A binder to this site has to cover a mixed surface: a helix carrying both glutamates and aliphatic side chains, and beside it a β-strand with exposed backbone groups. Burying the nonpolar parts is favorable, but polar groups that lose their water need new partners. The target is a bacterial DUF4062 domain-containing protein, possibly one domain of it, and the binder is an 80-residue minibinder.

Target sequence: MQRVKLFKGLETEVEALEQQINVWVESEGAKIIQVTGNIATQSYNPAAKSGSSLQSNVAAASDVLIVVLYEKG

Starting binder sequence: SMALFIRAFRFAFSMNRRLRKRYAKLGWRQKSWTLTPKNQRFTVPNIFDKGDRRIEVRADARVLPDGSIVAVRSIRDLTN

All structures and effects on binding came from computer modelling, and none was measured. Each mutation was made in the working design, meaning the best-ranked sequence up to that point, and was carried forward only if it improved the ranking.

## Design 1: Trp33→Glu

Trp33, on the binder's first strand, lay against target Val35, Gly37 and Ile66 and shared a backbone hydrogen bond with Gly37. With glutamate in its place, predicted affinity fell.

The variant could not be placed reliably on the target, so its contacts are unknown. A charged carboxylate was probably a poor substitute for a broad indole ring on this nonpolar patch.

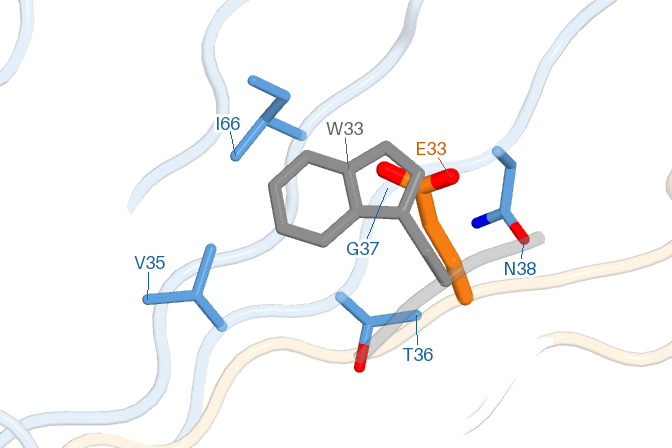
Trp33→Glu laid onto the earlier pose near target Val35, Gly37 and Ile66, with the old side chain gray, the new one orange and target residues blue. Only one of the repeated predictions is pictured each time, with dashes for its possible hydrogen bonds; the text follows the consensus of the predictions, so the two can differ.

## Design 2: Phe5→Gln

From the binder's first helix, Phe5 touched target Ile21, Val25, Ile32 and Val35. The glutamine variant ranked better and became the working design.

Gln5 stayed against target Ile32 and hydrogen-bonded to the backbone of Ala30 and Ile32. Satisfying these main-chain groups with an amide plausibly outweighed the lost hydrophobic contacts. Nearby, binder Phe9 left target Glu18 and reached Val35.

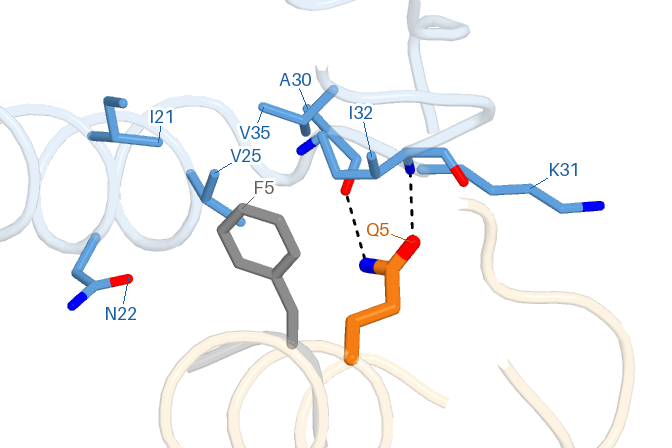
Phe5→Gln with target Ile21, Val25, Ala30, Ile32 and Val35.

## Design 3: Phe9→Val

One helical turn along, binder Phe9 rested on target Ile21, Ile32 and Val35. Computed binding went up with valine, and the mutation was kept alongside Gln5.

Val9 only grazed target Ile21, Asn22 and Ile32, while binder Met2 gained contact with target Val25, and binder Arg20 with target Glu11. Removing the bulky ring may have let the helix settle better along its length.

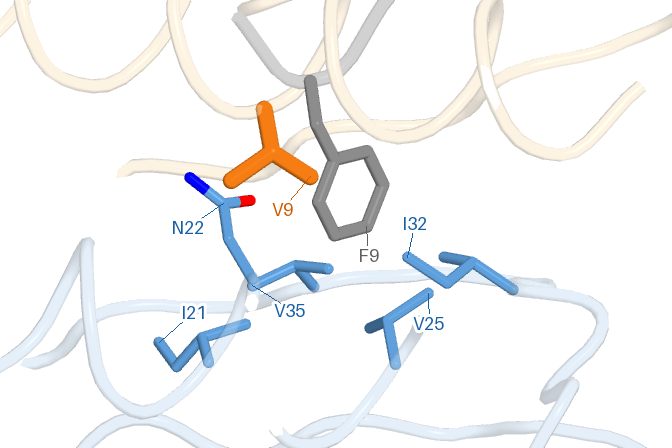
Phe9→Val with target Ile21, Asn22, Ile32 and Val35.

## Design 4: Leu35→Asn

The binder's strand residue Leu35 leaned on target Val35, and their backbones were hydrogen-bonded. Asparagine made predicted affinity fall sharply.

The backbone bond survived, but the packing disappeared, as did the bond from binder Gln5 to target Ala30. New contacts elsewhere did not compensate. Asparagine is polar and a weak strand former, which likely made it a poor neighbor for valine.

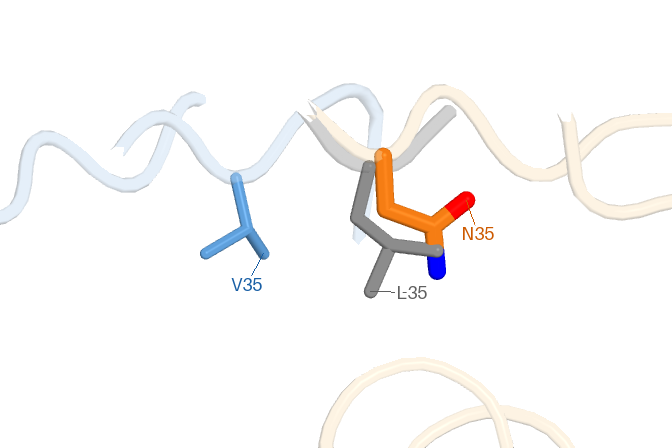
Leu35→Asn beside target Val35.

## Design 5: Arg17→Ala

Arg17, on the binder helix, made only glancing contact with target Val14 and Glu15. Shortening it to alanine left computed binding about the same, so arginine stayed.

Ala17 still brushed target Glu15. Binder Gln5 lost its bond to target Ala30, and binder Phe13 its contact with target Ile66, without evident cost. The arginine apparently contributed little in this background.

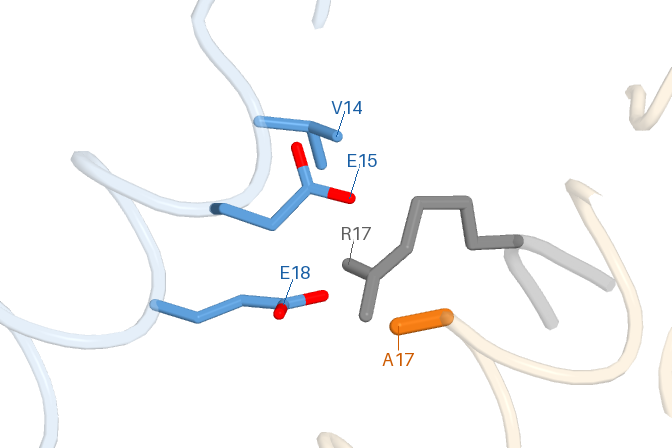
Arg17→Ala with target Val14, Glu15 and Glu18.

## Design 6: Thr34→Leu

On the binder strand, Thr34 sat against target Gln34. The leucine variant ranked far worse.

Leu34 kept that contact and added one with target Thr36, so the contacts do not explain the result. One possibility is that threonine, which branches at its β-carbon, better supported the extended backbone needed for strand pairing.

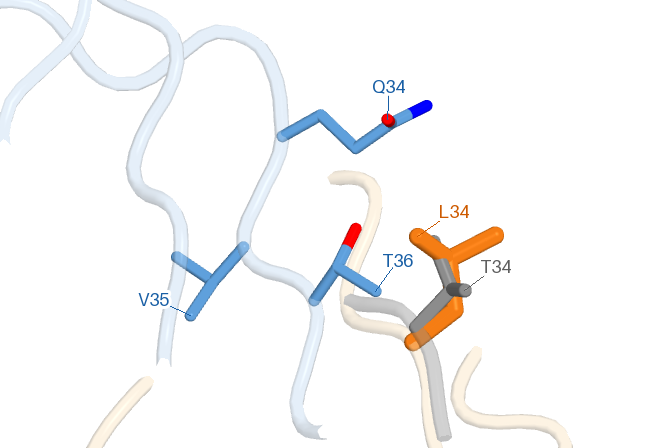
Thr34→Leu opposite target Gln34, Val35 and Thr36.

## Design 7: Thr34→Asn

The same threonine, next to target Gln34, was changed to another small polar residue, asparagine. Computed binding went down.

Asn34 still touched target Gln34 and even formed a hydrogen bond to target Thr36. Like leucine, however, asparagine lacks a β-branch. Both results fit the idea that strand preference mattered more here than an added contact.

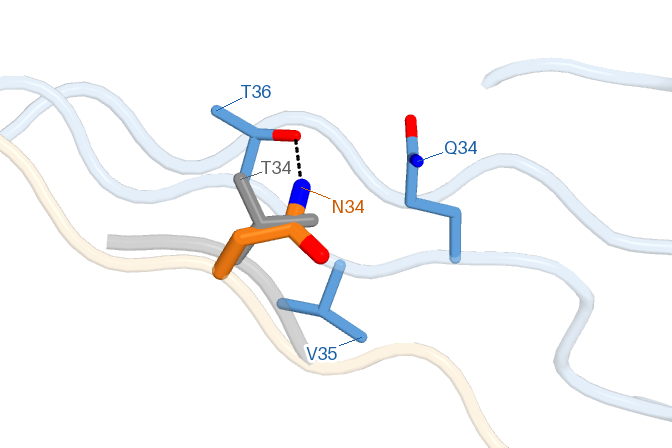
Thr34→Asn opposite target Gln34, Val35 and Thr36.

## Design 8: Gln5→Phe

Binder Gln5 bonded to the backbone of target Ala30 and Ile32 and lay against Lys31 and Ile32. Restoring the starting phenylalanine, now with valine at binder position 9, was expected to reduce affinity greatly.

The ring regained target Ile21, Val25, Ile32 and Val35 but could not make the hydrogen bonds, and binder Pro37 lost contact with target Ile32. Glutamine thus outranked phenylalanine in both backgrounds, supporting a role for its bonds to the backbone.

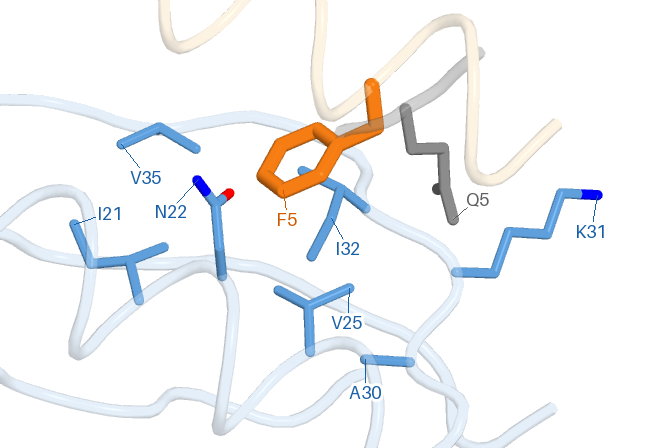
Gln5→Phe with target Ile21, Val25, Ala30, Ile32 and Val35.

## Design 9: Phe13→Ala

Phe13 reached from the binder helix to target Glu18, Ile21 and Ile66. When it was trimmed to alanine, the design ranked worse.

Ala13 touched only target Glu18. A methyl group was presumably too short to cover the isoleucines, and it offered no polar interaction in exchange.

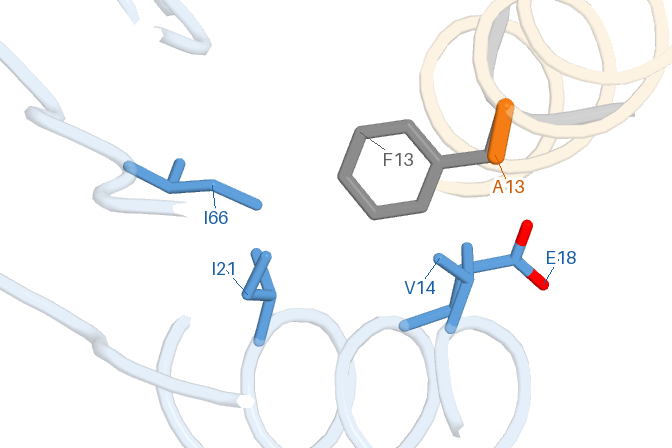
Phe13→Ala with target Val14, Glu18, Ile21 and Ile66.

## Design 10: Pro37→Thr

Pro37, on the binder strand, rested against target Ile32. Predicted affinity fell steeply with threonine.

Thr37 hydrogen-bonded to the backbone of target Ile32, but binder Met2 came away from target Val25 and Glu26, and binder Gln5 lost its bond to target Ala30. Proline's rigid ring may have maintained a local shape that let strand and helix engage together.

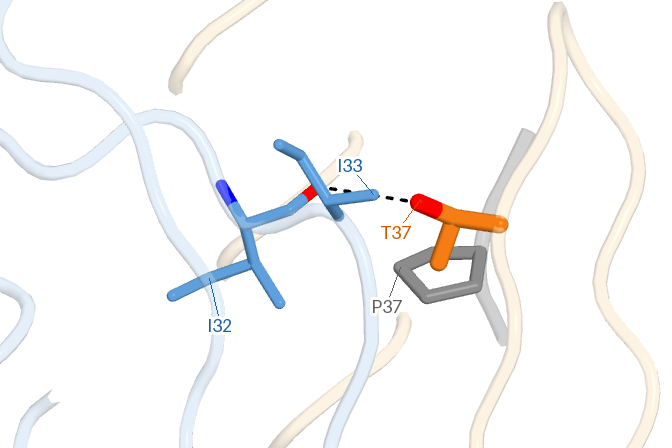
Pro37→Thr beside target Ile32 and Ile33.

## Design 11: Trp33→Tyr

In the working design, Trp33 covered target Val35 and Gly37, with a backbone bond to Gly37. Exchanging it for tyrosine, another aromatic residue, sent computed binding far down.

Tyr33 retained both the bond and the contact with target Gly37 but no longer touched Val35. Binder Phe13 also lost target Ile66. Aromatic character alone seemed insufficient, perhaps because the smaller, hydroxyl-bearing ring offered less nonpolar surface.

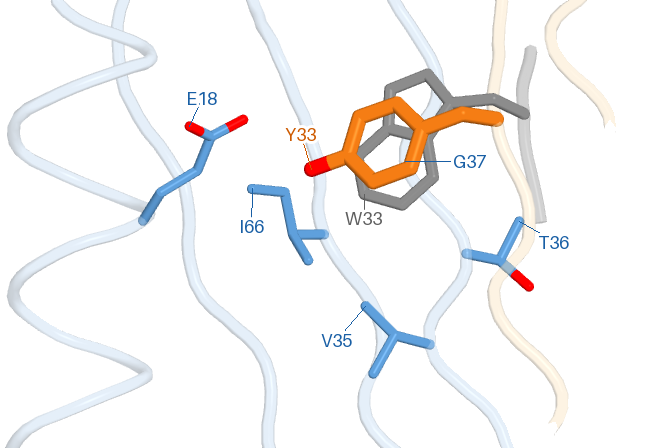
Trp33→Tyr with target Val35, Gly37 and Ile66.

## Design 12: Phe13→Asn

Binder Phe13, in contact with target Glu18, Ile21 and Ile66, was next replaced by asparagine. The ranking was essentially unchanged, and phenylalanine was retained.

Asn13 gave up the isoleucines but kept target Glu18 and hydrogen-bonded to Asn22. Binder Arg10 gained a salt bridge to target Glu26, although binder Met2 and Gln5 lost contacts. The new polar interactions may have offset the missing ring in a way that alanine could not.

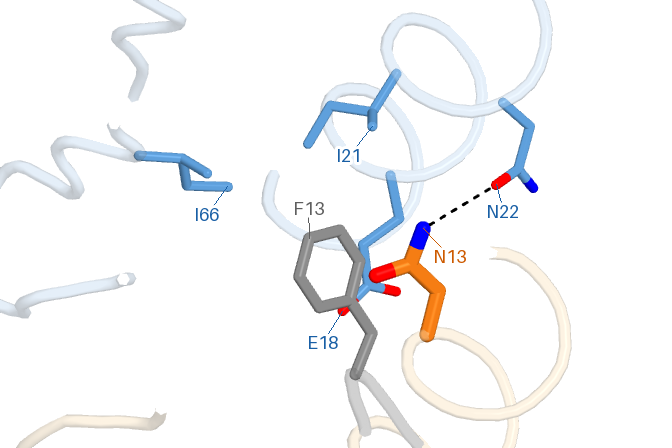
Phe13→Asn with target Glu18, Ile21, Asn22 and Ile66.

## Design 13: Trp33→Thr

Threonine, a good strand former, replaced the binder tryptophan lying over target Val35 and Gly37. This design ranked much worse.

No dependable bound arrangement emerged. The likely reading is that strand preference could not stand in for the indole's large contact surface.

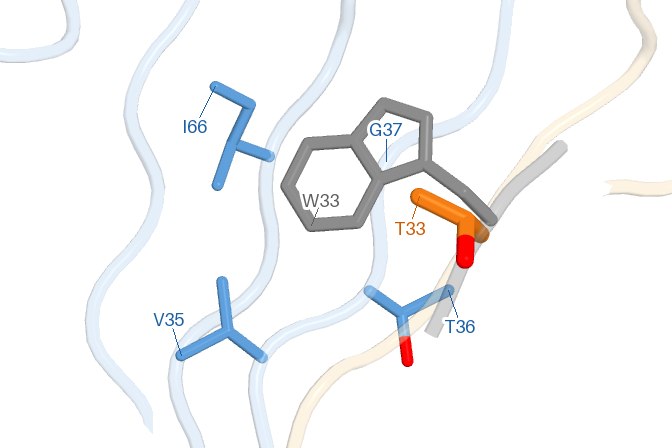
Trp33→Thr laid onto the earlier pose, near target Val35, Gly37 and Ile66.

## Design 14: Trp33→Arg

Binder Trp33, with the same contacts to target Val35 and Gly37, was changed to arginine, which is long and has a flat tip. The result was a large fall in predicted affinity.

The modelled complex was too uncertain for contacts to be read. Arginine has reach, but its flexibility and charge probably suited this nonpolar surface poorly.

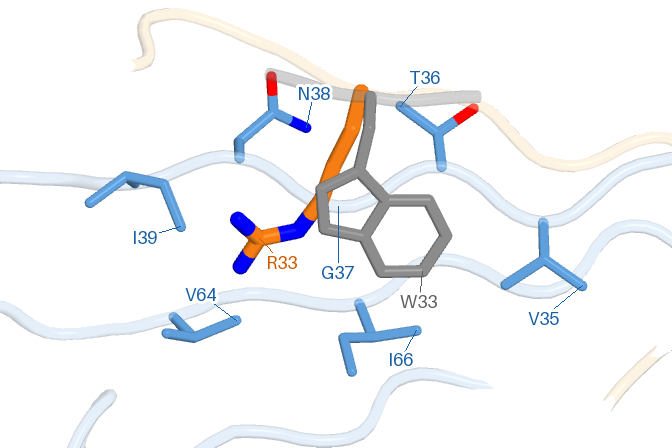
Trp33→Arg superimposed on the earlier pose, near target Val35, Gly37, Ile39, Val64 and Ile66.

## Design 15: Asn16→Arg

Asn16, on the binder helix, had no consistent contact with the target. With arginine there, predicted affinity rose markedly, and the mutation joined Gln5 and Val9 in the working design.

Arg16 formed a salt bridge with Glu11 in a target loop and lay against target Val14. Binder Trp33 also traded target Val35 for Val14, Ile39 and Val64. Arginine can pair its charged tip with a carboxylate while its aliphatic stem covers a nonpolar neighbor. The gain may reflect both this fit and the altered seating of the tryptophan.

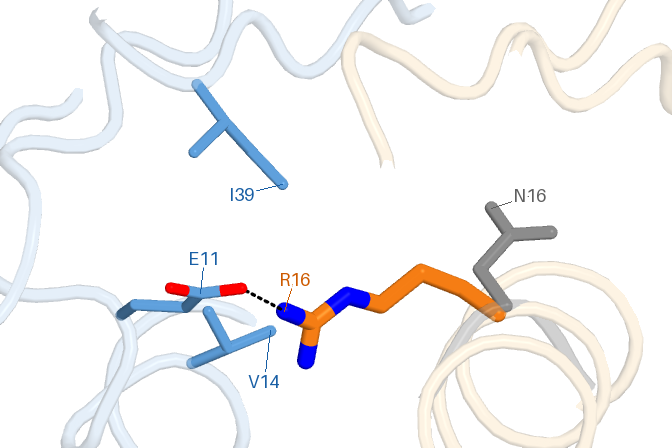
Asn16→Arg with target Glu11, Val14 and Ile39.

## Design 16: Trp33→Ser

Binder Trp33 now nestled among target Val14, Gly37, Ile39, Val64 and Ile66, keeping its backbone bond to Gly37. Mutation to serine was expected to reduce affinity substantially.

The variant's position on the target could not be established with confidence. A small hydroxyl-bearing side chain would presumably leave most of this hydrophobic cluster uncovered.

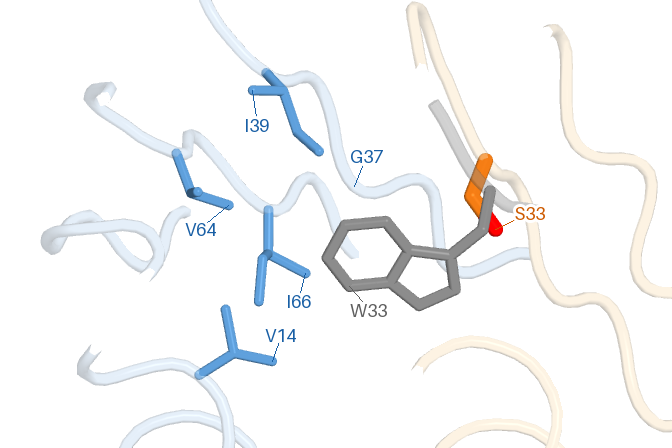
Trp33→Ser laid onto the earlier pose, near target Val14, Gly37, Ile39, Val64 and Ile66.

## The resulting binder

The best design overall was design 15, which carried Phe5→Gln, Phe9→Val and Asn16→Arg. It ranked far better than the start, and its interface was predicted with confidence.

Final binder sequence: SMALQIRAVRFAFSMRRRLRKRYAKLGWRQKSWTLTPKNQRFTVPNIFDKGDRRIEVRADARVLPDGSIVAVRSIRDLTN

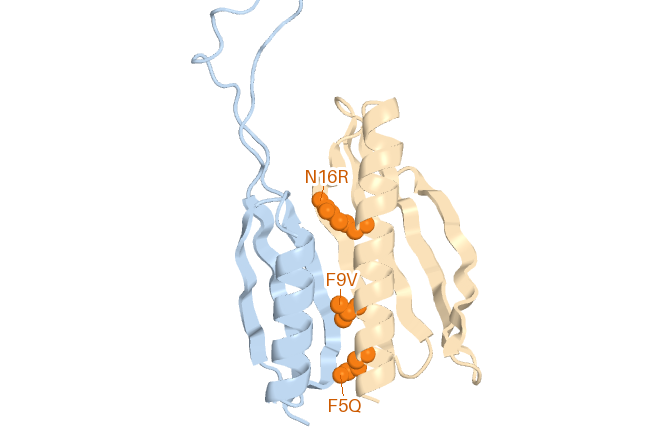
The whole final complex, with the target pale blue, the binder pale orange and the side chains that differ from the start as orange spheres.

## What the target wants

The predictions favored a binder that pairs one strand with the target's backbone at Val35, Gly37 and Ile39 and lays a helix alongside. On the binder strand, they favored tryptophan at position 33 over the hydrophobic cluster, where every replacement tried ranked worse, including tyrosine. They also preferred β-branched threonine at 34, nonpolar leucine at 35 and proline at 37.

On the binder helix, the predictions favored glutamine at position 5 to bond with the backbone of target Ala30 and Ile32, compact valine at 9, and arginine at 16 to reach target Glu11 and Val14. Binder position 13 accepted either a ring for packing or an amide for hydrogen bonding, and position 17 tolerated alanine when tested.

The binder choices to avoid, by these predictions, were phenylalanine at 5 or 9, alanine at 13, small or charged residues at 33, and asparagine at 35. A new contact was not enough to justify a mutation: the replacements at 34 and 37 each made one, and computed binding still went down.